# A nanobody against a Vibrio helix-turn-helix regulator

The surface this nanobody covered, on a helix-turn-helix transcriptional regulator from Vibrio parahaemolyticus, combined nonpolar helical side chains with two exposed loops.

Target sequence: MELSKPTKLLATGKVLELLGVSRSSLDKLGQDGKFPKPLRVVKNRNSWPDSEVRMMILVFSSDASDDVIKSKVKEIEEARKGLI

Starting nanobody: QVQLVETGGGLVQTGGSLRLSCKASGRTSSITVSGWFRQAPGKERDFVAKIVRKLGITTYADSVKGRFTISRDNASNMVYLLMNNLKPEDTAVYYCAALVSEYTLNITLENVAYWGQGTQVTVSS

Co-folded model of the target and the binder:
Amino acid sequence: MELSKPTKLLATGKVLELLGVSRSSLDKLGQDGKFPKPLRVVKNRNSWPDSEVRMMILVFSSDASDDVIKSKVKEIEEARKGLI
Amino acid sequence: QVQLVETGGGLVQTGGSLRLSCKASGRTSSITVSGWFRQAPGKERDFVAKIVRKLGITTYADSVKGRFTISRDNASNMVYLLMNNLKPEDTAVYYCAALVSEYTLNITLENVAYWGQGTQVTVSS
Repeated sequence: MELSKPTKLLATGKVLELLGVSRSSLDKLGQDGKFPKPLRVVKNRNSWPDSEVRMMILVFSSDASDDVIKSKVKEIEEARKGLI
Repeated sequence: QVQLVETGGGLVQTGGSLRLSCKASGRTSSITVSGWFRQAPGKERDFVAKIVRKLGITTYADSVKGRFTISRDNASNMVYLLMNNLKPEDTAVYYCAALVSEYTLNITLENVAYWGQGTQVTVSS
């Protein structure tokens, strides 16, 4: 994540495109704690910061275990609370 | 730096089955997505199936859903395509493909980093 750039929010469709997965696969990842929960800036519209999606792609591209993946998701969601 | 080698192609009758194999060698840890594409005579090369290396998440072209299964062997750098209930329209050269990307897990013709040599599958009527 670049500190000087505003965060872009990605809608579900763009996230599905970047991950190359179905909506049900994305939902399963979320249920399993392997993908950050969406933000709901607008009622009934899921979104994700683009930086978080890219971090998860990097993690999925690594030799990370399931436990490491889940730990990264927790780290991402904790950072949303304004902690630096 | 990655080499992909397909085997398992051949001639099969309509309704039959084949299993294609793809052996990856070299810097295989860089592969993020493995996939299969196919090219029928006179057609463009087209997506068949993919598997995300670490998560095992699979995606299929609509034309093969329910008939084809992509999988990976945990003990080796092997990727398989099990093709059941084959139809004459499945006749094509099948190519193993690998994506190396930090930006997307959506493998396309434009972003494939490594291709295999192809293996012919012919489905007779």

Numbering is sequential along each chain, with no antibody scheme applied. On the target, one edge of the site ran from Glu17 to Val21 and the other from Phe60 into the loop around Asp63, with Ser25 and Leu29 alongside. The binder approached mainly through CDR2 and CDR3.

All structures and binding outcomes here are predictions, with no measured affinities behind them. Each step mutated the baseline, the best design so far, and its mutations were dropped unless the variant became the new baseline.

## Step 1: L55N + S101L

The binder's Leu55, in CDR2, rested against target Leu29 and Phe60, while Ser101, in CDR3, grazed target Ser61. In silico, the variant's affinity declined relative to the baseline. It could not be placed reliably on the target. Setting a polar amide against two hydrophobic residues may have been costly, although the mutations were not separated.

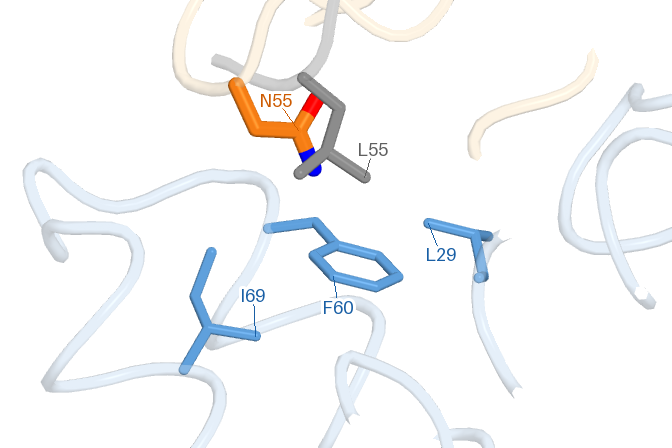
L55N near target Leu29, Phe60 and Ile69, with the old side chain gray, the new one orange and target residues blue. The close-ups each come from a single predicted structure, whose polar contacts are dashed; the text follows the consensus of the predictions, so the two can differ.

## Step 2: E102D + L105Y

In CDR3, Glu102 lay against target Leu58. Leu105 made a main-chain hydrogen bond with target Leu18 and nestled among target Leu19, Ile57 and Phe60. The modelled complex was much looser than the baseline's. No dependable binding geometry emerged, perhaps because tyrosine was too bulky for that nonpolar niche.

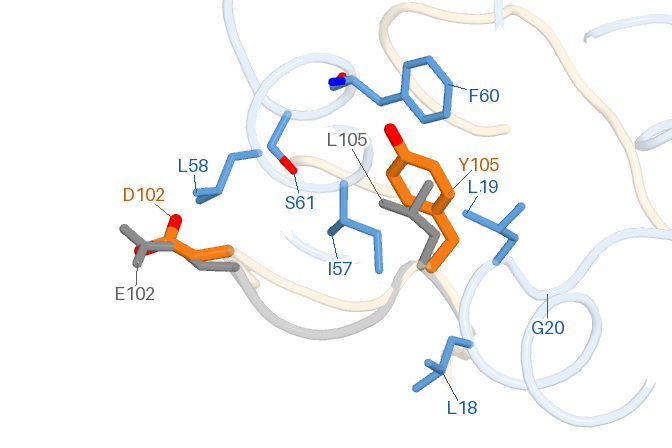
L105Y + E102D laid onto the earlier design's pose, near target Leu19, Ile57, Leu58 and Phe60.

## Step 3: V52Q + I57L

In CDR2, Val52 had no persistent contact, and the binder's Ile57 covered target Val21, Ser25 and Leu29. Predicted affinity came out far ahead, and this variant became the baseline.

Gln52 now hydrogen-bonded to the backbone of target Leu19. Leu57 kept Val21 and Ser25 but lost Leu29, and the binder's Leu105 lost its contact with target Ile57. A longer, polar side chain reaching the target's main chain seemed the likelier source of the gain, though it was not tested alone.

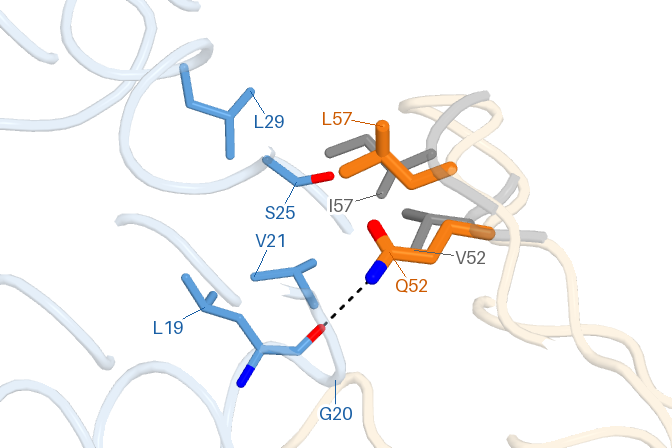
I57L + V52Q, with target Leu19, Gly20, Val21, Ser25 and Leu29.

## Step 4: R53A + L57G

The binder's Arg53, in CDR2, formed a salt bridge with target Asp63 and a hydrogen bond to the Ser61 backbone. Leu57 leaned on target Val21 and Ser25. The computed verdict was strongly unfavorable. The model offered no trustworthy complex, plausibly because a charge pair and a nonpolar contact had been stripped away together.

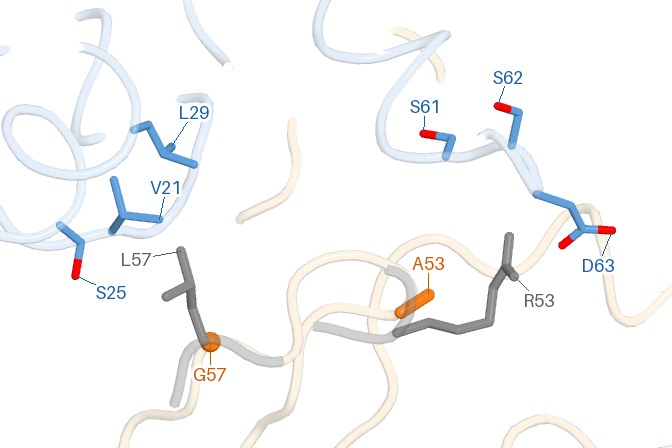
R53A + L57G, with target Val21, Ser25, Ser61 and Asp63.

## Step 5: T104L

Thr104, in CDR3, hydrogen-bonded to the backbone of target Leu18. With leucine there, the binder was expected to bind more loosely. Leu104 sat against Leu18, but the hydrogen bond was gone, suggesting that nonpolar contact was a poor exchange for threonine's hydroxyl.

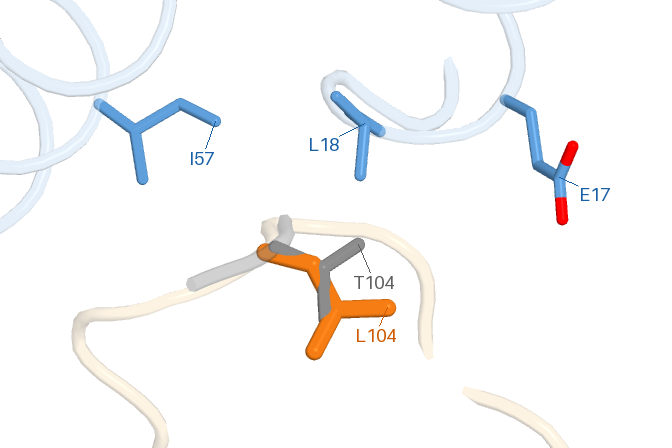
T104L, with target Glu17, Leu18 and Ile57.

## Step 6: T59N + E102D

The binder's Thr59 by now only brushed target Gly20, and Glu102 still met target Leu58. In silico, affinity was on par with the baseline, which was retained. Asn59 skimmed Gly20, Val21 and Ser22, while Asp102 kept both the Leu58 contact and the negative charge, so little had changed chemically.

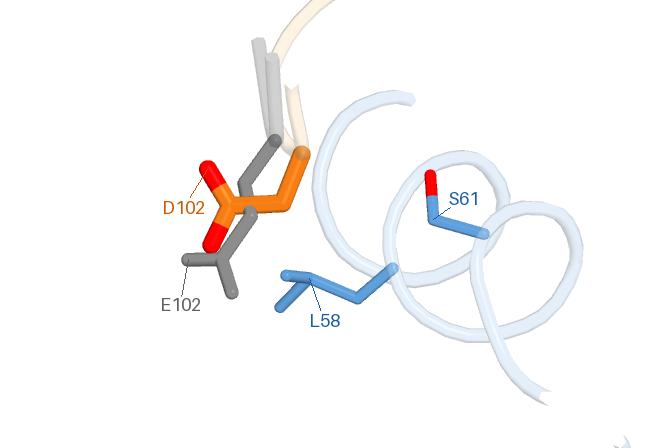
E102D, with target Leu58 and Ser61.

## Step 7: L57A + L105N

The binder's Leu57 covered target Val21 and Ser25, and Leu105 sat against target Leu19 and Phe60. The complex was predicted to be far looser than the baseline's. Its arrangement was too uncertain to read contacts from, but both loops had given up hydrophobic surface, and either loss could have mattered.

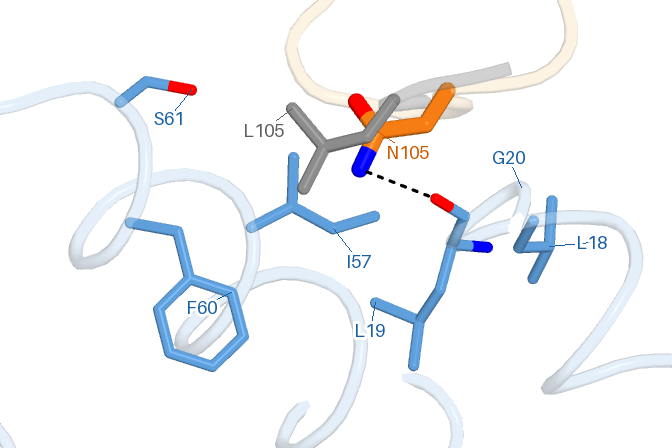
L105N, with target Leu18, Leu19, Ile57 and Phe60.

## Step 8: E102L + L105I

Both mutations fell in CDR3, where Glu102 touched target Leu58 and Leu105 touched target Leu19 and Phe60. Computed affinity came out far behind, with no reliable placement. Isoleucine is as hydrophobic as leucine but branches nearer the backbone, so shape may have been the problem. E102L could also have contributed.

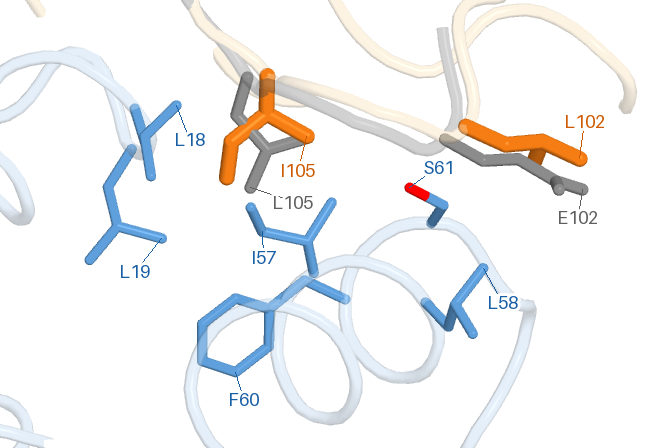
L105I + E102L, with target Leu19, Ile57, Leu58 and Phe60.

## Step 9: L55G

This mutation removed the CDR2 side chain that lay across target Leu29 and Phe60. The predicted verdict was heavily unfavorable.

Gly55 made no lasting contact. The binder's Gln52 also lost its hydrogen bond to target Leu19, and Lys54 let go of target Phe60 and Ala64. New contacts, from Lys50 to the Leu19 backbone and from Leu105 to target Ile57, did not compensate. Leu55 apparently both covered a hydrophobic patch and held its loop in position.

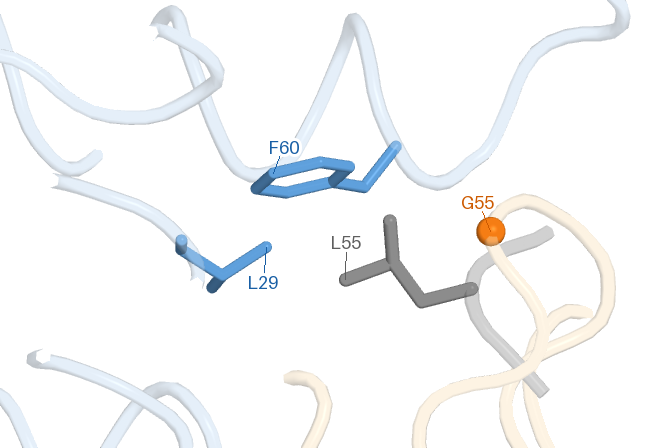
L55G, with target Leu29 and Phe60.

## Step 10: K54F + Y103Q

The binder's Lys54 ran along target Phe60 and hydrogen-bonded to the Ala64 backbone, while Tyr103 lightly touched target Leu18, Arg54 and Ile57. The variant was modelled as binding more loosely.

Phe54 lay against Ser61, Ser62 and Asp63 instead, and Gln103 remained peripheral. The binder's Arg53 lost its salt bridge, and Leu55 slipped off target Leu29. The ring may have disturbed CDR2 by crowding a polar loop, though Y103Q could share the responsibility.

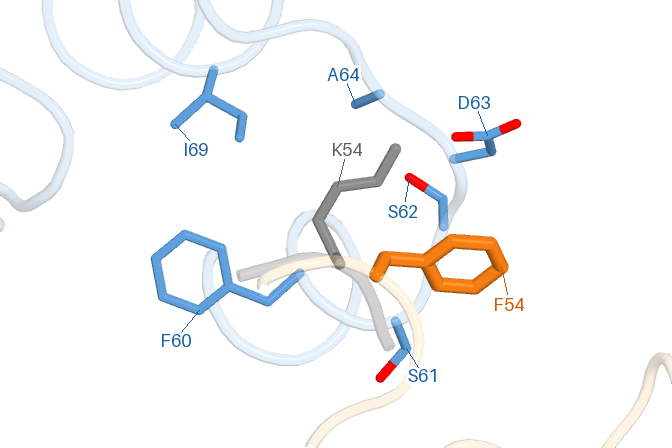
K54F, with target Phe60, Ser61, Ser62, Asp63 and Ala64.

## Step 11: E102S

The binder's Glu102 held a carboxylate beside the nonpolar target Leu58, with no salt bridge. In silico, affinity improved, and the variant became the baseline. Ser102 only skimmed target Ile57, Leu58 and Ser61, so added contact did not explain the gain. Shedding an unpartnered charge might, which would also fit the lack of change with aspartate in step 6.

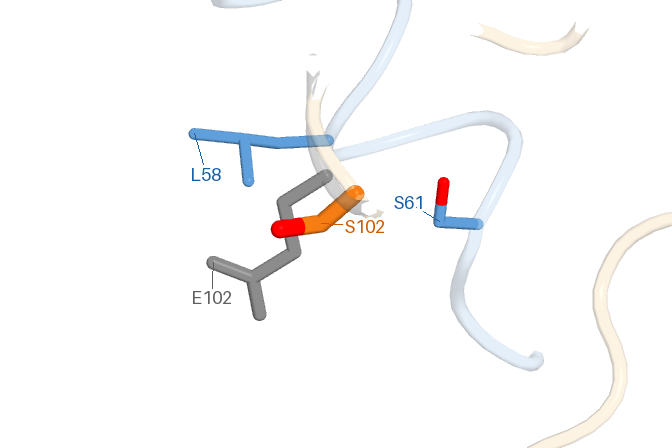
E102S, with target Leu58 and Ser61.

## Step 12: Y103L + L105M

In CDR3, Tyr103 grazed target Leu18 and Ile57, and Leu105 occupied its niche by target Leu19 and Phe60. The modelled complex was looser than the baseline's. Leu103 touched the target just as lightly, while Met105 kept leucine's contacts and added target Ile57. The contacts therefore left the decline unexplained.

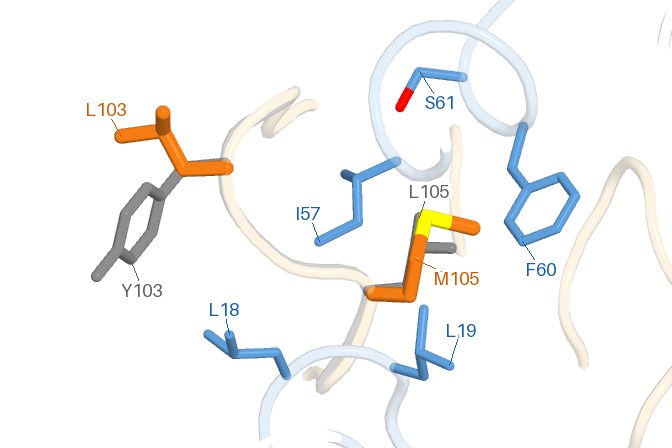
L105M + Y103L, with target Leu18, Leu19, Ile57 and Phe60.

## Step 13: K50S + L105Q

The binder's Lys50, in CDR2, lay against target Gly20 and hydrogen-bonded to its backbone, while Leu105 met target Leu19 and Phe60. Predicted affinity came out far behind.

Ser50 no longer engaged the target, although the binder's Thr59 picked up a hydrogen bond to Gly20. Gln105 kept Leu19 and the main-chain bond to Leu18 but lost Phe60. Presumably serine was too short, glutamine too polar, or both.

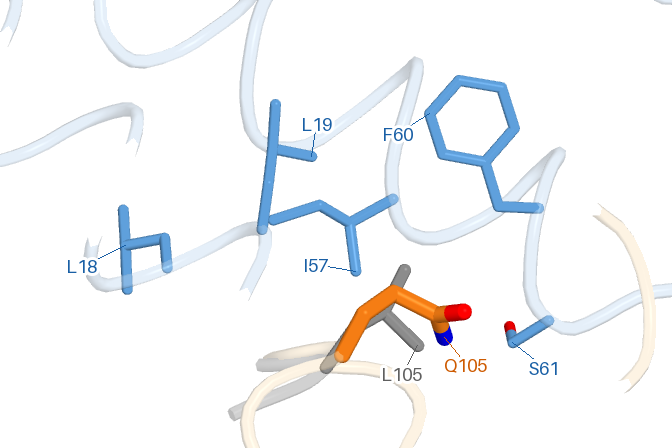
L105Q, with target Leu18, Leu19, Ile57 and Phe60.

## Step 14: L105Y

Here tyrosine alone replaced the binder's leucine against target Leu19 and Phe60. The computed verdict was sharply unfavorable, and no credible binding mode was found. This mutation could thus have accounted for step 2 by itself, probably because a rigid ring with a hydroxyl fitted the niche poorly.

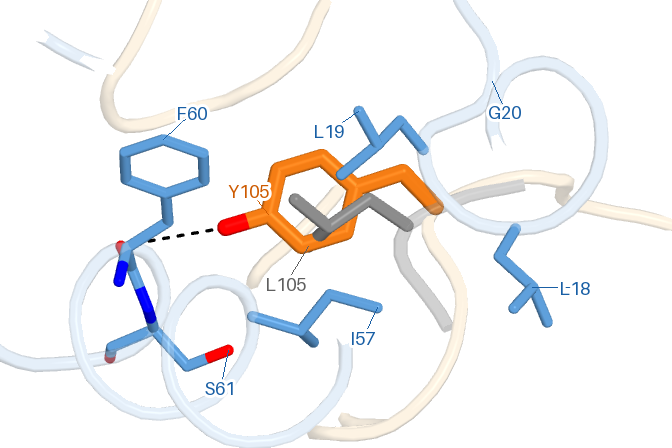
L105Y, with target Leu18, Leu19, Gly20, Ile57 and Phe60.

## Step 15: K50H + L105V

The binder's Lys50 reached the backbone of target Gly20, and Leu105 reached target Leu19 and Phe60. The variant was expected to bind much more weakly. Its position on the target was unresolved. Both replacements were shorter and may have fallen short of their partners, but their effects could not be separated.

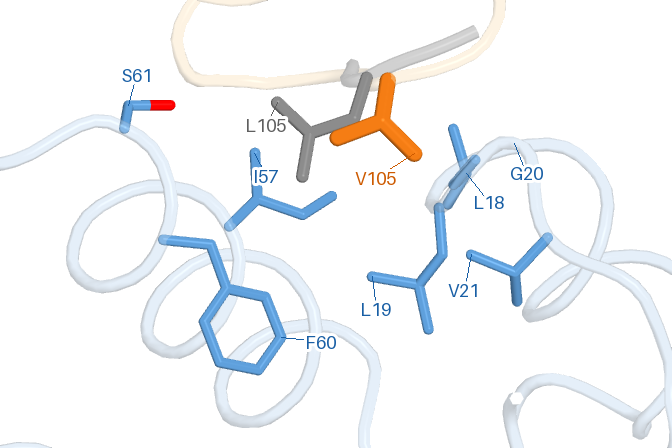
L105V laid onto the earlier design's pose, near target Leu19, Val21, Ile57 and Phe60.

## Step 16: L105F

This mutation offered target Leu19 and Phe60 a purely nonpolar ring in place of the binder's leucine. In silico, affinity fell steeply.

Phe105 kept the Leu18 hydrogen bond and touched target Leu19, Ile57 and Phe60, while the binder's Thr104 gained contact with Leu18. However, neighboring Asn106 lost both its hydrogen bond to target Glu17 and its contact with Gly20. The ring seemed to fit only by displacing part of CDR3, so tyrosine's hydroxyl was probably not its only problem.

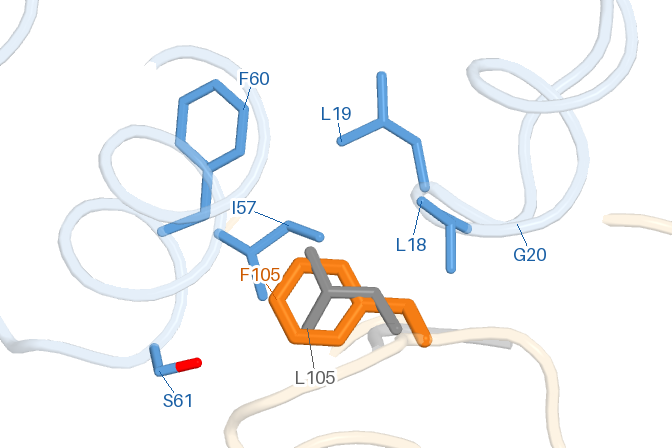
L105F, with target Leu18, Leu19, Gly20, Ile57 and Phe60.

## Step 17: S102P + L105N

The binder's Ser102 brushed target Ile57, Leu58 and Ser61, and Leu105 lay against target Leu19 and Phe60. The complex was predicted to be much looser, and its geometry was unreliable. Proline may have constrained CDR3, while asparagine again put a polar group in nonpolar surroundings.

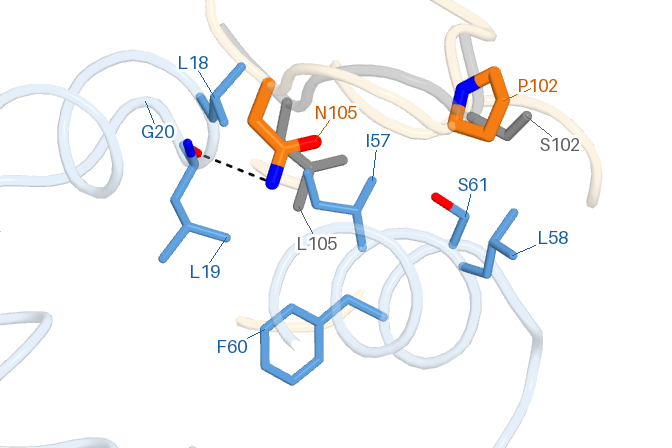
L105N + S102P, with target Leu19, Ile57, Leu58, Phe60 and Ser61.

## Step 18: L57I + S101I

The binder's Leu57 covered target Val21 and Ser25, and Ser101 made only glancing contact with target Ser61. Computed affinity came out ahead, making this variant the baseline.

Restoring isoleucine at binder position 57 recovered target Leu29, and Ile101 settled against Ser61. Either could have supplied the gain. The reversion also supported Gln52 as the useful half of step 3.

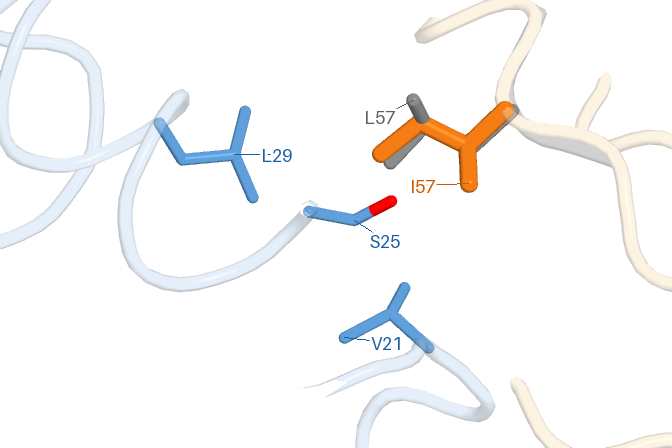
L57I, with target Val21, Ser25 and Leu29.

## What this target wants from a binder

The best design overall came from step 18 and carried V52Q + S101I + E102S relative to the start. It had a confidently modelled interface and was predicted to bind far better than the starting nanobody.

Final nanobody: QVQLVETGGGLVQTGGSLRLSCKASGRTSSITVSGWFRQAPGKERDFVAKIQRKLGITTYADSVKGRFTISRDNASNMVYLLMNNLKPEDTAVYYCAALVISYTLNITLENVAYWGQGTQVTVSS

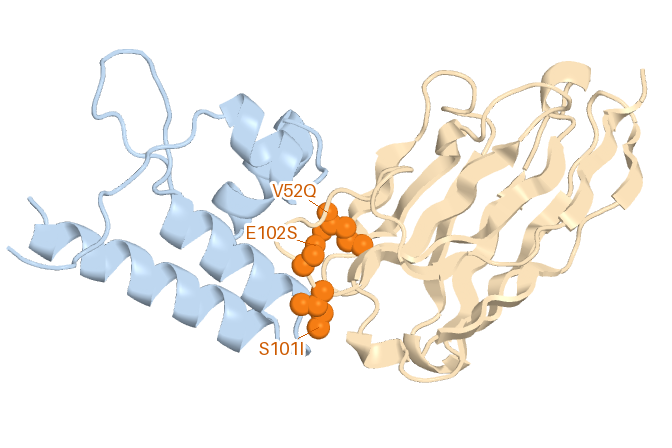
The final complex, with the target pale blue, the binder pale orange and side chains that differ from the start as orange spheres.

The predictions favored well-fitted aliphatic side chains at the center: binder Leu55 on target Leu29 and Phe60, Leu105 on Leu19 and Phe60, and Ile57 on Val21, Ser25 and Leu29. Single mutations gave the firmest evidence for the two leucines.

Around these, they favored polar side chains that reached the target's main chain. The binder's Asn106, Thr104, Gln52 and Lys50 bonded to target Glu17, Leu18, Leu19 and Gly20, respectively. On the other edge, Arg53 paired with target Asp63, and Lys54 lay along Phe60 and Ile69 while bonding to the Ala64 backbone. Small, uncharged serine suited binder position 102, and isoleucine at 101 was part of the last gain.

The predictions argued against aromatic rings at binder position 105, removing the side chain at 55, and trading Thr104 for leucine. Polar or beta-branched residues at 105, shorter ones at 50, 53 or 57, and phenylalanine at 54 also fared poorly, though only in combination with other mutations.